# Antibody substitutions against a fungal DUF427 protein

The surface this antibody covers belongs to a DUF427 domain-containing protein from Basidiomycota. A strand runs into a loop bearing proline and tryptophan, with more aromatic and charged side chains nearby. All structures and outcomes here are computed predictions, untested by experiment.

Target sequence: MPSARASSNGTVIAESHDTIIVEGNHYFPPESVNKDVIRPSAKDTHTVCPWKGTASYDDIVMPGSVISDAAWYYPEPKAKATNIKNHLAFYKNKVQVQDL

Starting antibody variable domains: VH: QVQLQQSGPRLVRPSQTLSLTCAISGDSRSSSDIEWSWIRQSPSRGLEWLGRTYYYYEFDNDYAVSVKSRITVNPDTSRNQFTLQLNSVTPEDTALYYCARFYNMPPALPEDRGYWGQGTLVTVSS VL: QSALTQPASVSGSPGQSITISCTGTSSDGVKLIGVSWYQQHPDKAPKVLLYEVSKRASGVSSRFSGSKSGNTASLTISGLQAEDQADYHCSSFGSKDLMVFGGGTKLTVL

Co-folded model of the target and the binder:
């Protein structure tokens, strides 16, 4: 089972031993995410993948820090991506993601 | 640096099949966040997206409704190419045809947001 | 598939700012998501200027900016220059997440 931790400036944003790896990204179960630091994208950013569907984006908001569009998830995935529905993935250039 | 180089005939007779090839250099076709598309442009219709191919465990295709019954887009990984076939053409298919590569989702970098071929003007005429 | 509506032409003088609109046509779920803008000079392939509504492609001047409000996306060109004279196209995604283009806008610099 893939295991990972997402963190920024010493704060753990998500940690799970049941991540799903798609395209080299850990997708974290929604229950493993620290929702206190997660906010919907202020820009209302969305992107479209041909096989996963439309991604929604989240900002990471901590004291003295906002990381814009740092994470994405698929609320209504297409058939091949139902396993990652509502799982959160992070940009590795914005958030530290460590394999455990 | 990614380059898309188009080839194929420039004159096609009505009822025949239009076939174009797009050769890709400077990139890999294994990423599932890339789509490889065909787009055409005419004075009457402007830019018209025709279809795409993309890879996730296998190649799949999506086609615009307007051409869905006549179009096939085929990847050729051994030659790092993809092709357009448009069957049963009419003079309304006369257009400047482009191939393009699009990244539409993370984790693609901003500079990968649209490489276009040089364009191929195809005339459908008897 | 859903159409995107752009004005057929826009004009401006050097140094001015101009805005080109791209409006989604709603019949059920026309989405202005992933909006991109392309510049096309005569006899050239389109070149991406903006993607994801407001993000500039590599090497694109900060004179080009993008925004979205409701069902309309906008491309703004500030400090208009003669070389900005070109056709401008928007794209978004229609039903089933298929790419769609607007009709294009011819910008004339007077």

Numbering runs sequentially along each chain. Antibody residues are marked heavy or light, and the rest are the target's. Each variant is compared with the parent sequence, the best design so far.

## Isoleucine in place of heavy Tyr56

Heavy Tyr56, in CDR-H2, rests against target Trp51 and Lys80. The model suggests that isoleucine lowers affinity. It keeps both contacts and adds a backbone hydrogen bond to Lys80, but may cover them less well than a flat ring.

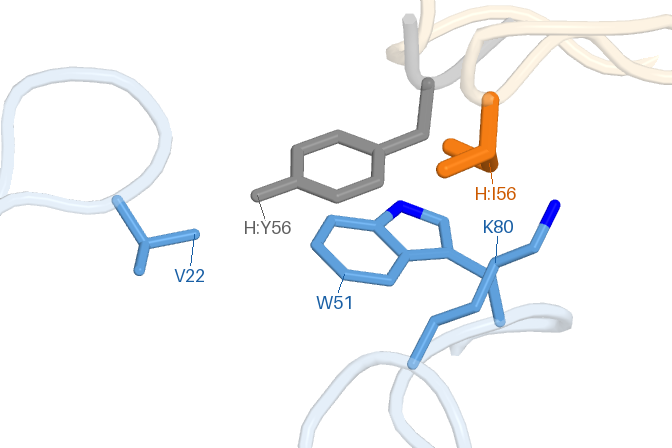
Heavy Tyr56 (gray) and its isoleucine replacement (orange), with target Val22, Trp51 and Lys80 (blue). In every panel, a dashed line is a polar contact in that particular model; some don't hold up in repeat predictions, and the text doesn't count them.

## Glutamate in place of heavy Tyr57

Neighboring heavy Tyr57 has no lasting contact with the target. Glutamate is expected to tighten binding, and it joins the parent sequence. It makes no steady contact either, and heavy Asp60 loses its salt bridge to Lys80, so the contacts leave the gain unexplained.

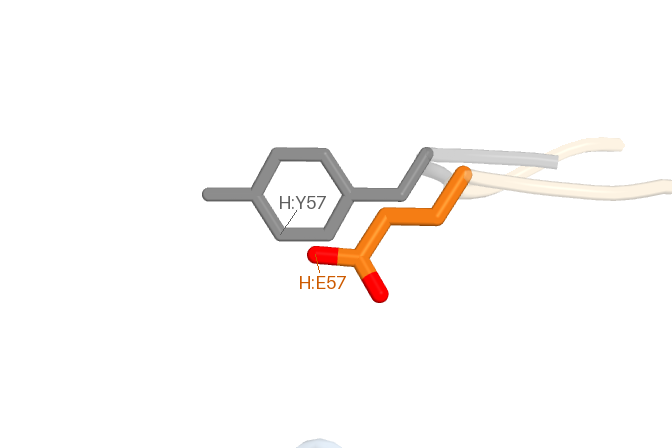
Glutamate in place of heavy Tyr57, with no target residue near enough to draw.

## Alanine and serine in place of heavy Met105 and Pro107

In CDR-H3, heavy Met105 lies against Thr47 and heavy Pro107 against Glu23. Per the model, the pair probably leaves recognition intact, and the parent sequence stays. Alanine settles on Cys49 while serine loses touch, suggesting that neither original contact is essential.

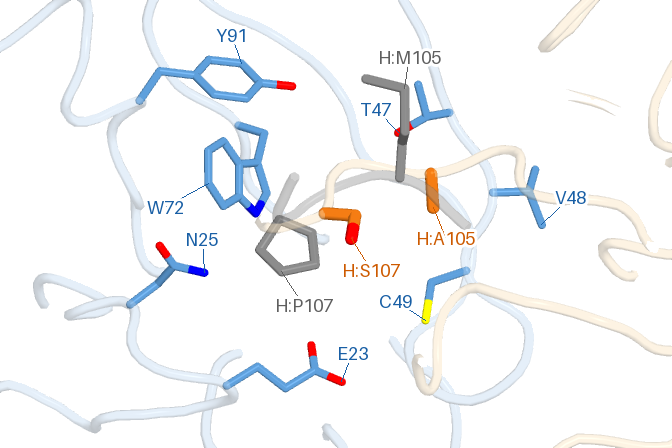
Alanine and serine in place of heavy Met105 and Pro107, near target Glu23, Thr47 and Cys49.

## Methionine and valine in place of heavy Tyr54 and Met105

Heavy Tyr54, in CDR-H2, covers Pro50 and Trp51, while heavy Met105 meets Thr47. Predicted affinity falls. The new methionine keeps the tyrosine's partners, but valine only grazes Cys49. Losing the ring, adding a branched side chain, or both could be responsible.

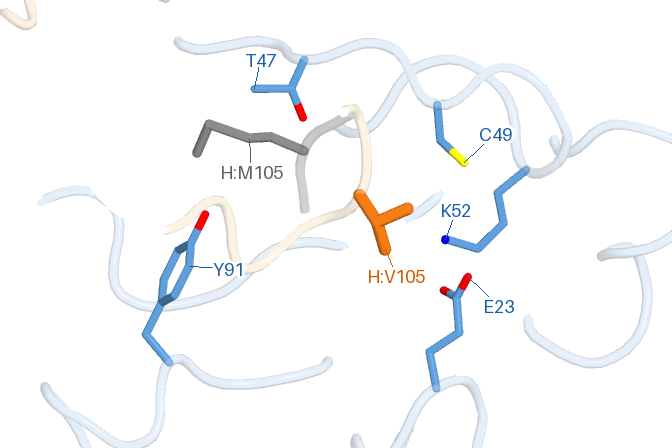
Valine in place of heavy Met105, near target Thr47, Cys49 and Tyr91.

## Serine in place of heavy Asp33

Heavy Asp33, in CDR-H1, sits near Glu23, another negative charge. Serine should make modelled binding no different, and is not kept. It brushes Glu23, and heavy Ser32 gains a backbone hydrogen bond to Trp51. Heavy Glu35 leaves Pro50, perhaps offsetting any relief from repulsion.

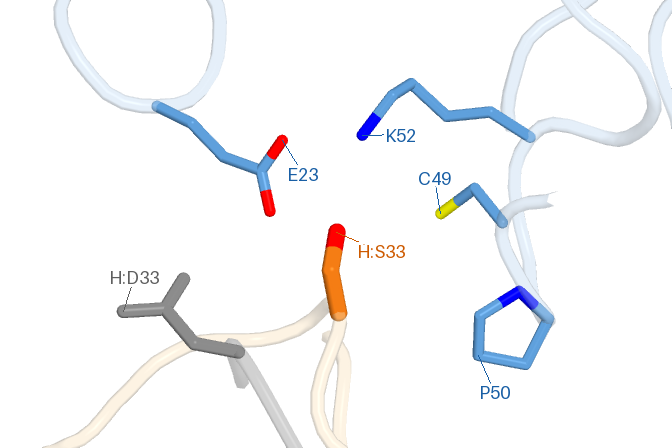
Serine in place of heavy Asp33, near target Glu23, Cys49, Pro50 and Lys52.

## Phenylalanine in place of heavy Tyr54

This substitution removes the hydroxyl from the ring covering Pro50 and Trp51. Per the model, recognition is probably unchanged, and tyrosine stays. Phenylalanine keeps both contacts, implying that the ring does the work.

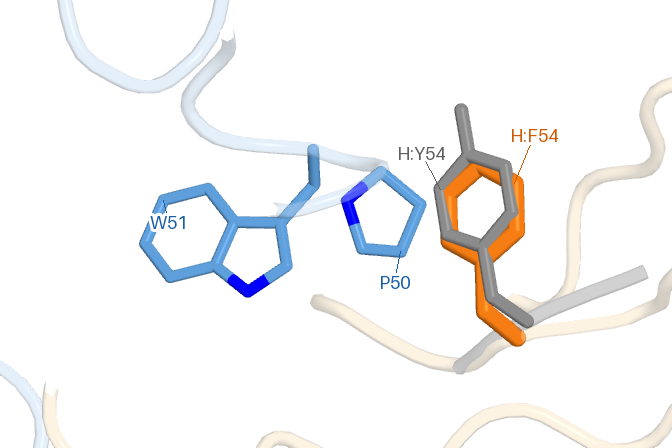
Phenylalanine in place of heavy Tyr54, beside target Pro50 and Trp51.

## Alanine in place of light Gly34

Light Gly34, in CDR-L1, just reaches His46. The model suggests that alanine raises affinity, and it is carried forward. Alanine lightly touches both His46 and Thr47. Its methyl group may fill a small gap or steady a flexible loop.

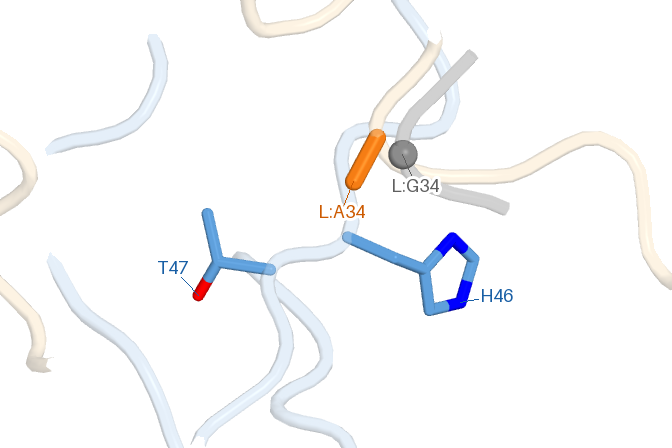
Alanine in place of light Gly34, beside target His46 and Thr47.

## Serine in place of heavy Asp33, with light Ala34 present

In the updated parent sequence, heavy Asp33 has no stable target partner. Serine is expected to make binding no different, so aspartate remains. The serine only skims Glu23, probably too faintly to matter.

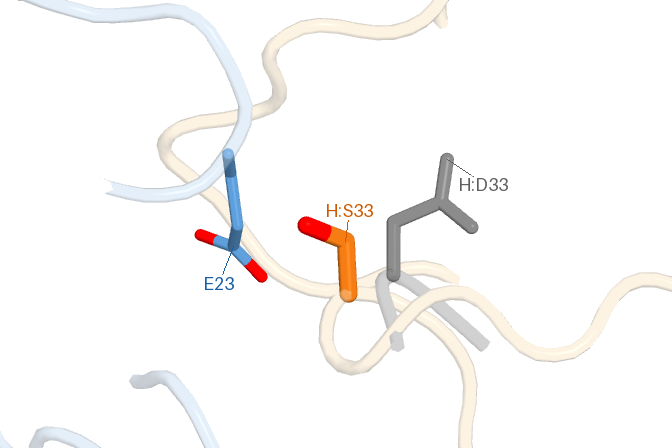
Serine in place of heavy Asp33, beside target Glu23.

## Phenylalanine in place of heavy Arg52

Heavy Arg52, in CDR-H2, leans on Pro50, close to the likewise positive Lys78. Per the model, phenylalanine probably impairs recognition severely. The ring still meets Pro50, and heavy Asp60 regains its salt bridge to Lys80, so the contacts do not explain the drop. A rigid ring may fit poorly where a flexible, charged chain sat.

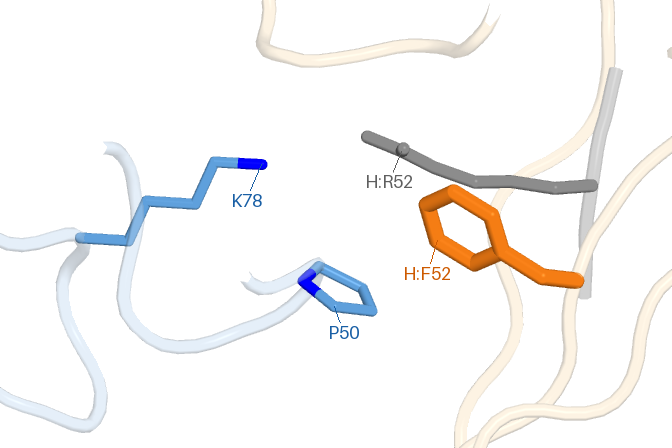
Phenylalanine in place of heavy Arg52, near target Pro50 and Lys78.

## Isoleucine and serine in place of heavy Arg29 and Asp33

Neither CDR-H1 residue consistently touches the target. The model suggests that the pair leaves affinity higher, and both enter the parent sequence.

Heavy Ser33 now hydrogen bonds to Glu23 and Trp51. Heavy Ser32, Glu35 and Met105 gain packing against target Glu23, Pro50 and Cys49, respectively, though a few other contacts lapse. The isoleucine makes no steady contact. Because serine alone made no difference, isoleucine probably contributes, perhaps by repositioning the loop, but it is never tested separately.

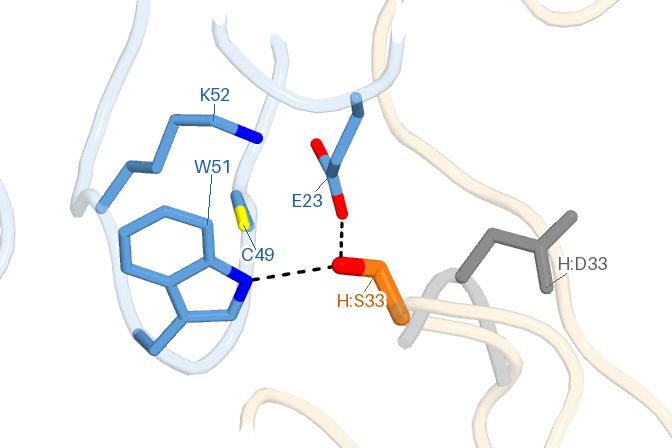
Serine in place of heavy Asp33, near target Glu23, Cys49, Trp51 and Lys52.

## Leucine in place of light Asp97

Light Asp97, in CDR-L3, touches Val48 and forms a salt bridge with Lys78. Leucine should leave computed binding as it was, and is not adopted. It lies against Val48 and Gly53, so extra packing may compensate for the lost charge pair.

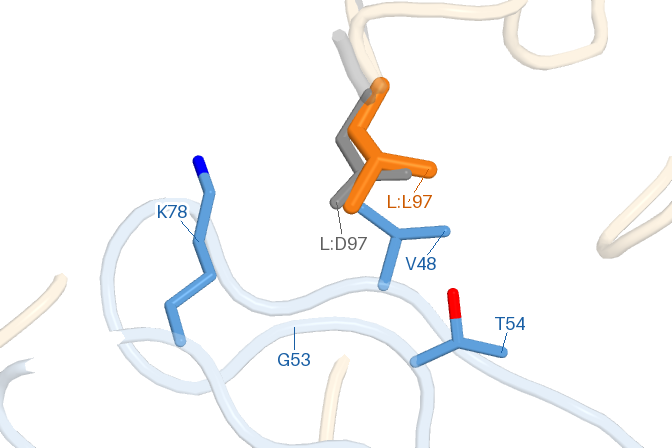
Leucine in place of light Asp97, near target Val48, Gly53 and Lys78.

## Lysine in place of light Glu52

Light Glu52, in CDR-L2, rests on Thr45 and Thr47 near negatively charged Asp69. Per the model, reversing its charge probably leaves recognition intact, and glutamate stays. Lysine keeps both threonine contacts, reaches target Tyr57 and hydrogen bonds to Tyr91. However, light Lys55 loses its salt bridge to Asp69, possibly cancelling those gains.

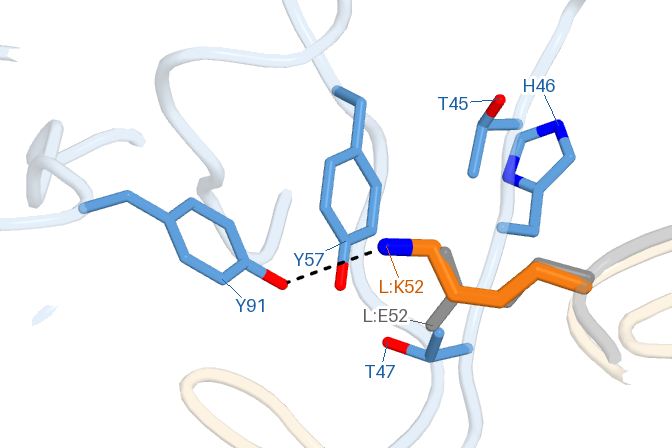
Lysine in place of light Glu52, near target Thr45, Thr47, Tyr57 and Tyr91.

## Phenylalanine in place of heavy Tyr54, with heavy Ser33 present

Heavy Tyr54 still covers Pro50 and Trp51 after the CDR-H1 substitutions. The model suggests that phenylalanine leaves affinity where it was, so the parent sequence stands. Both contacts persist, and the hydroxyl again appears dispensable.

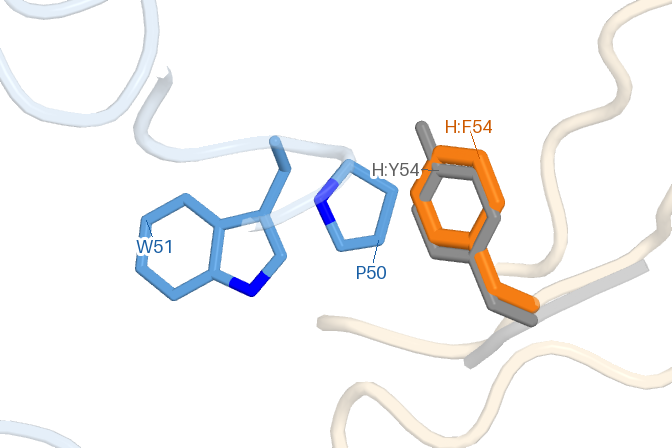
Phenylalanine in place of heavy Tyr54, with target Pro50 and Trp51.

## Glutamate in place of light Asp97

This lengthens the acid that meets Val48 and Lys78 by one carbon. Binding is expected to be no different, and aspartate is retained. Glutamate preserves those contacts, touches Gly53 and hydrogen bonds to Thr54. Taken with leucine, this suggests a tolerant position where added contacts bring little.

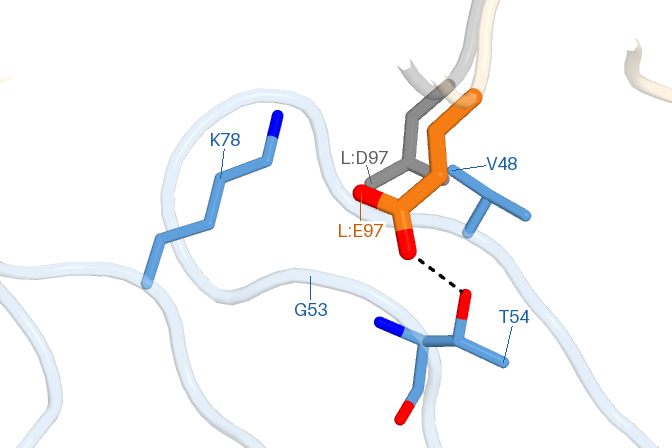
Glutamate in place of light Asp97, near target Val48, Gly53, Thr54 and Lys78.

## Asparagine and isoleucine in place of heavy Ser33 and Tyr54

Heavy Ser33 hydrogen bonds to Glu23 and Trp51, while heavy Tyr54 lies over Pro50 and Trp51. Per the model, this variant probably impairs recognition greatly. Asparagine merely grazes Glu23 and Lys52, and heavy Ser32 also lets go of Glu23. Isoleucine keeps the tyrosine's partners. The broken hydrogen bonds and the missing ring are both plausible causes.

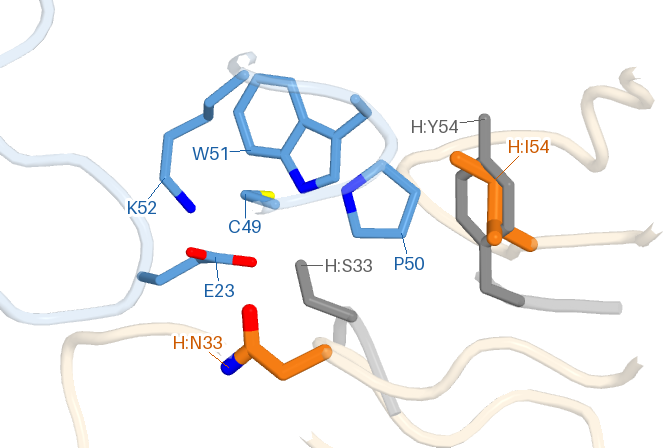
Asparagine and isoleucine in place of heavy Ser33 and Tyr54, near target Glu23, Pro50 and Trp51.

## Arginine and proline in place of heavy Ser32 and light Phe93

Heavy Ser32 sits against Glu23 and hydrogen bonds to it, while light Phe93, in CDR-L3, presses on Val48. Together, the substitutions are expected to make binding much weaker. The model cannot place this variant reliably, so its contacts are unknown. Arginine might crowd a small site, and proline might distort its loop while giving up aromatic packing.

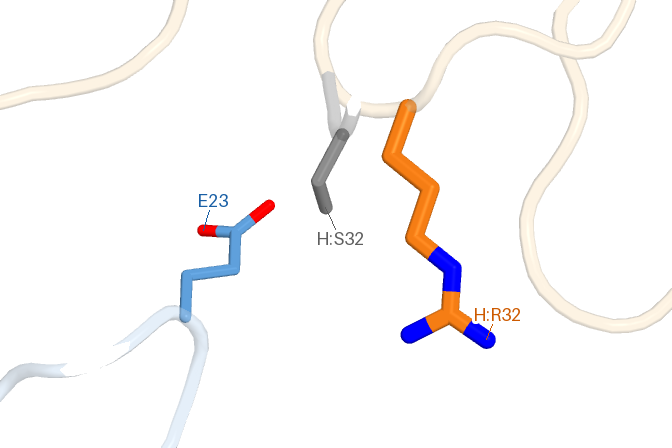
Arginine in place of heavy Ser32, with target Glu23.

## The resulting antibody

The best design carries isoleucine, serine and glutamate in place of heavy Arg29, Asp33 and Tyr57, plus alanine in place of light Gly34. It is predicted to bind far better than the starting antibody, with a confidently modelled interface.

Final sequences: VH: QVQLQQSGPRLVRPSQTLSLTCAISGDSISSSSIEWSWIRQSPSRGLEWLGRTYYYEEFDNDYAVSVKSRITVNPDTSRNQFTLQLNSVTPEDTALYYCARFYNMPPALPEDRGYWGQGTLVTVSS VL: QSALTQPASVSGSPGQSITISCTGTSSDGVKLIAVSWYQQHPDKAPKVLLYEVSKRASGVSSRFSGSKSGNTASLTISGLQAEDQADYHCSSFGSKDLMVFGGGTKLTVL

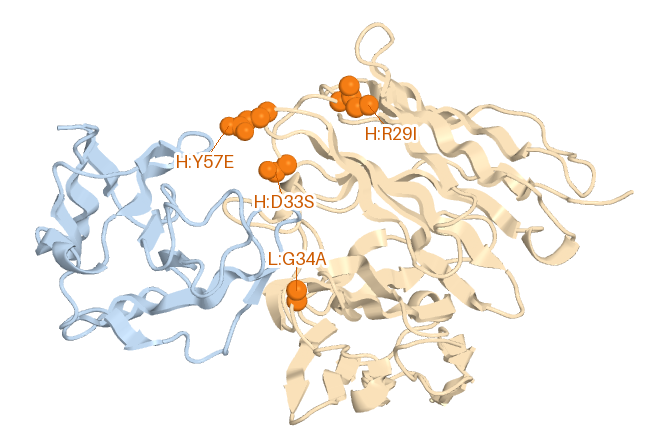
The final complex, with the target pale blue, the antibody pale orange and substituted side chains as orange spheres.

## What this target wants from a binder

The predictions favor covering Pro50 and Trp51 with aromatic rings: tyrosine or phenylalanine at heavy 54 and tyrosine at heavy 56, alongside heavy Arg52. Small serines at heavy 32 and 33 supply hydrogen bonds to Glu23, with heavy Ile29 accompanying them. Alanine is favored at light 34, as is glutamate at heavy 57 despite its lack of direct contact.

Elsewhere in the modelled interface, heavy Pro106 sits on target Tyr57, Trp72 and Tyr91, and the nonpolar light Ile33 and Phe93 cover Val48, though none is tested alone. Light 52 and 97 tolerate changes in charge.

The predictions argue against phenylalanine at heavy 52 and isoleucine at heavy 56. Less certainly, because the substitutions come in pairs, they disfavor removing the ring at heavy 54, enlarging heavy Ser32 or Ser33, and placing valine at heavy 105 or proline at light 93.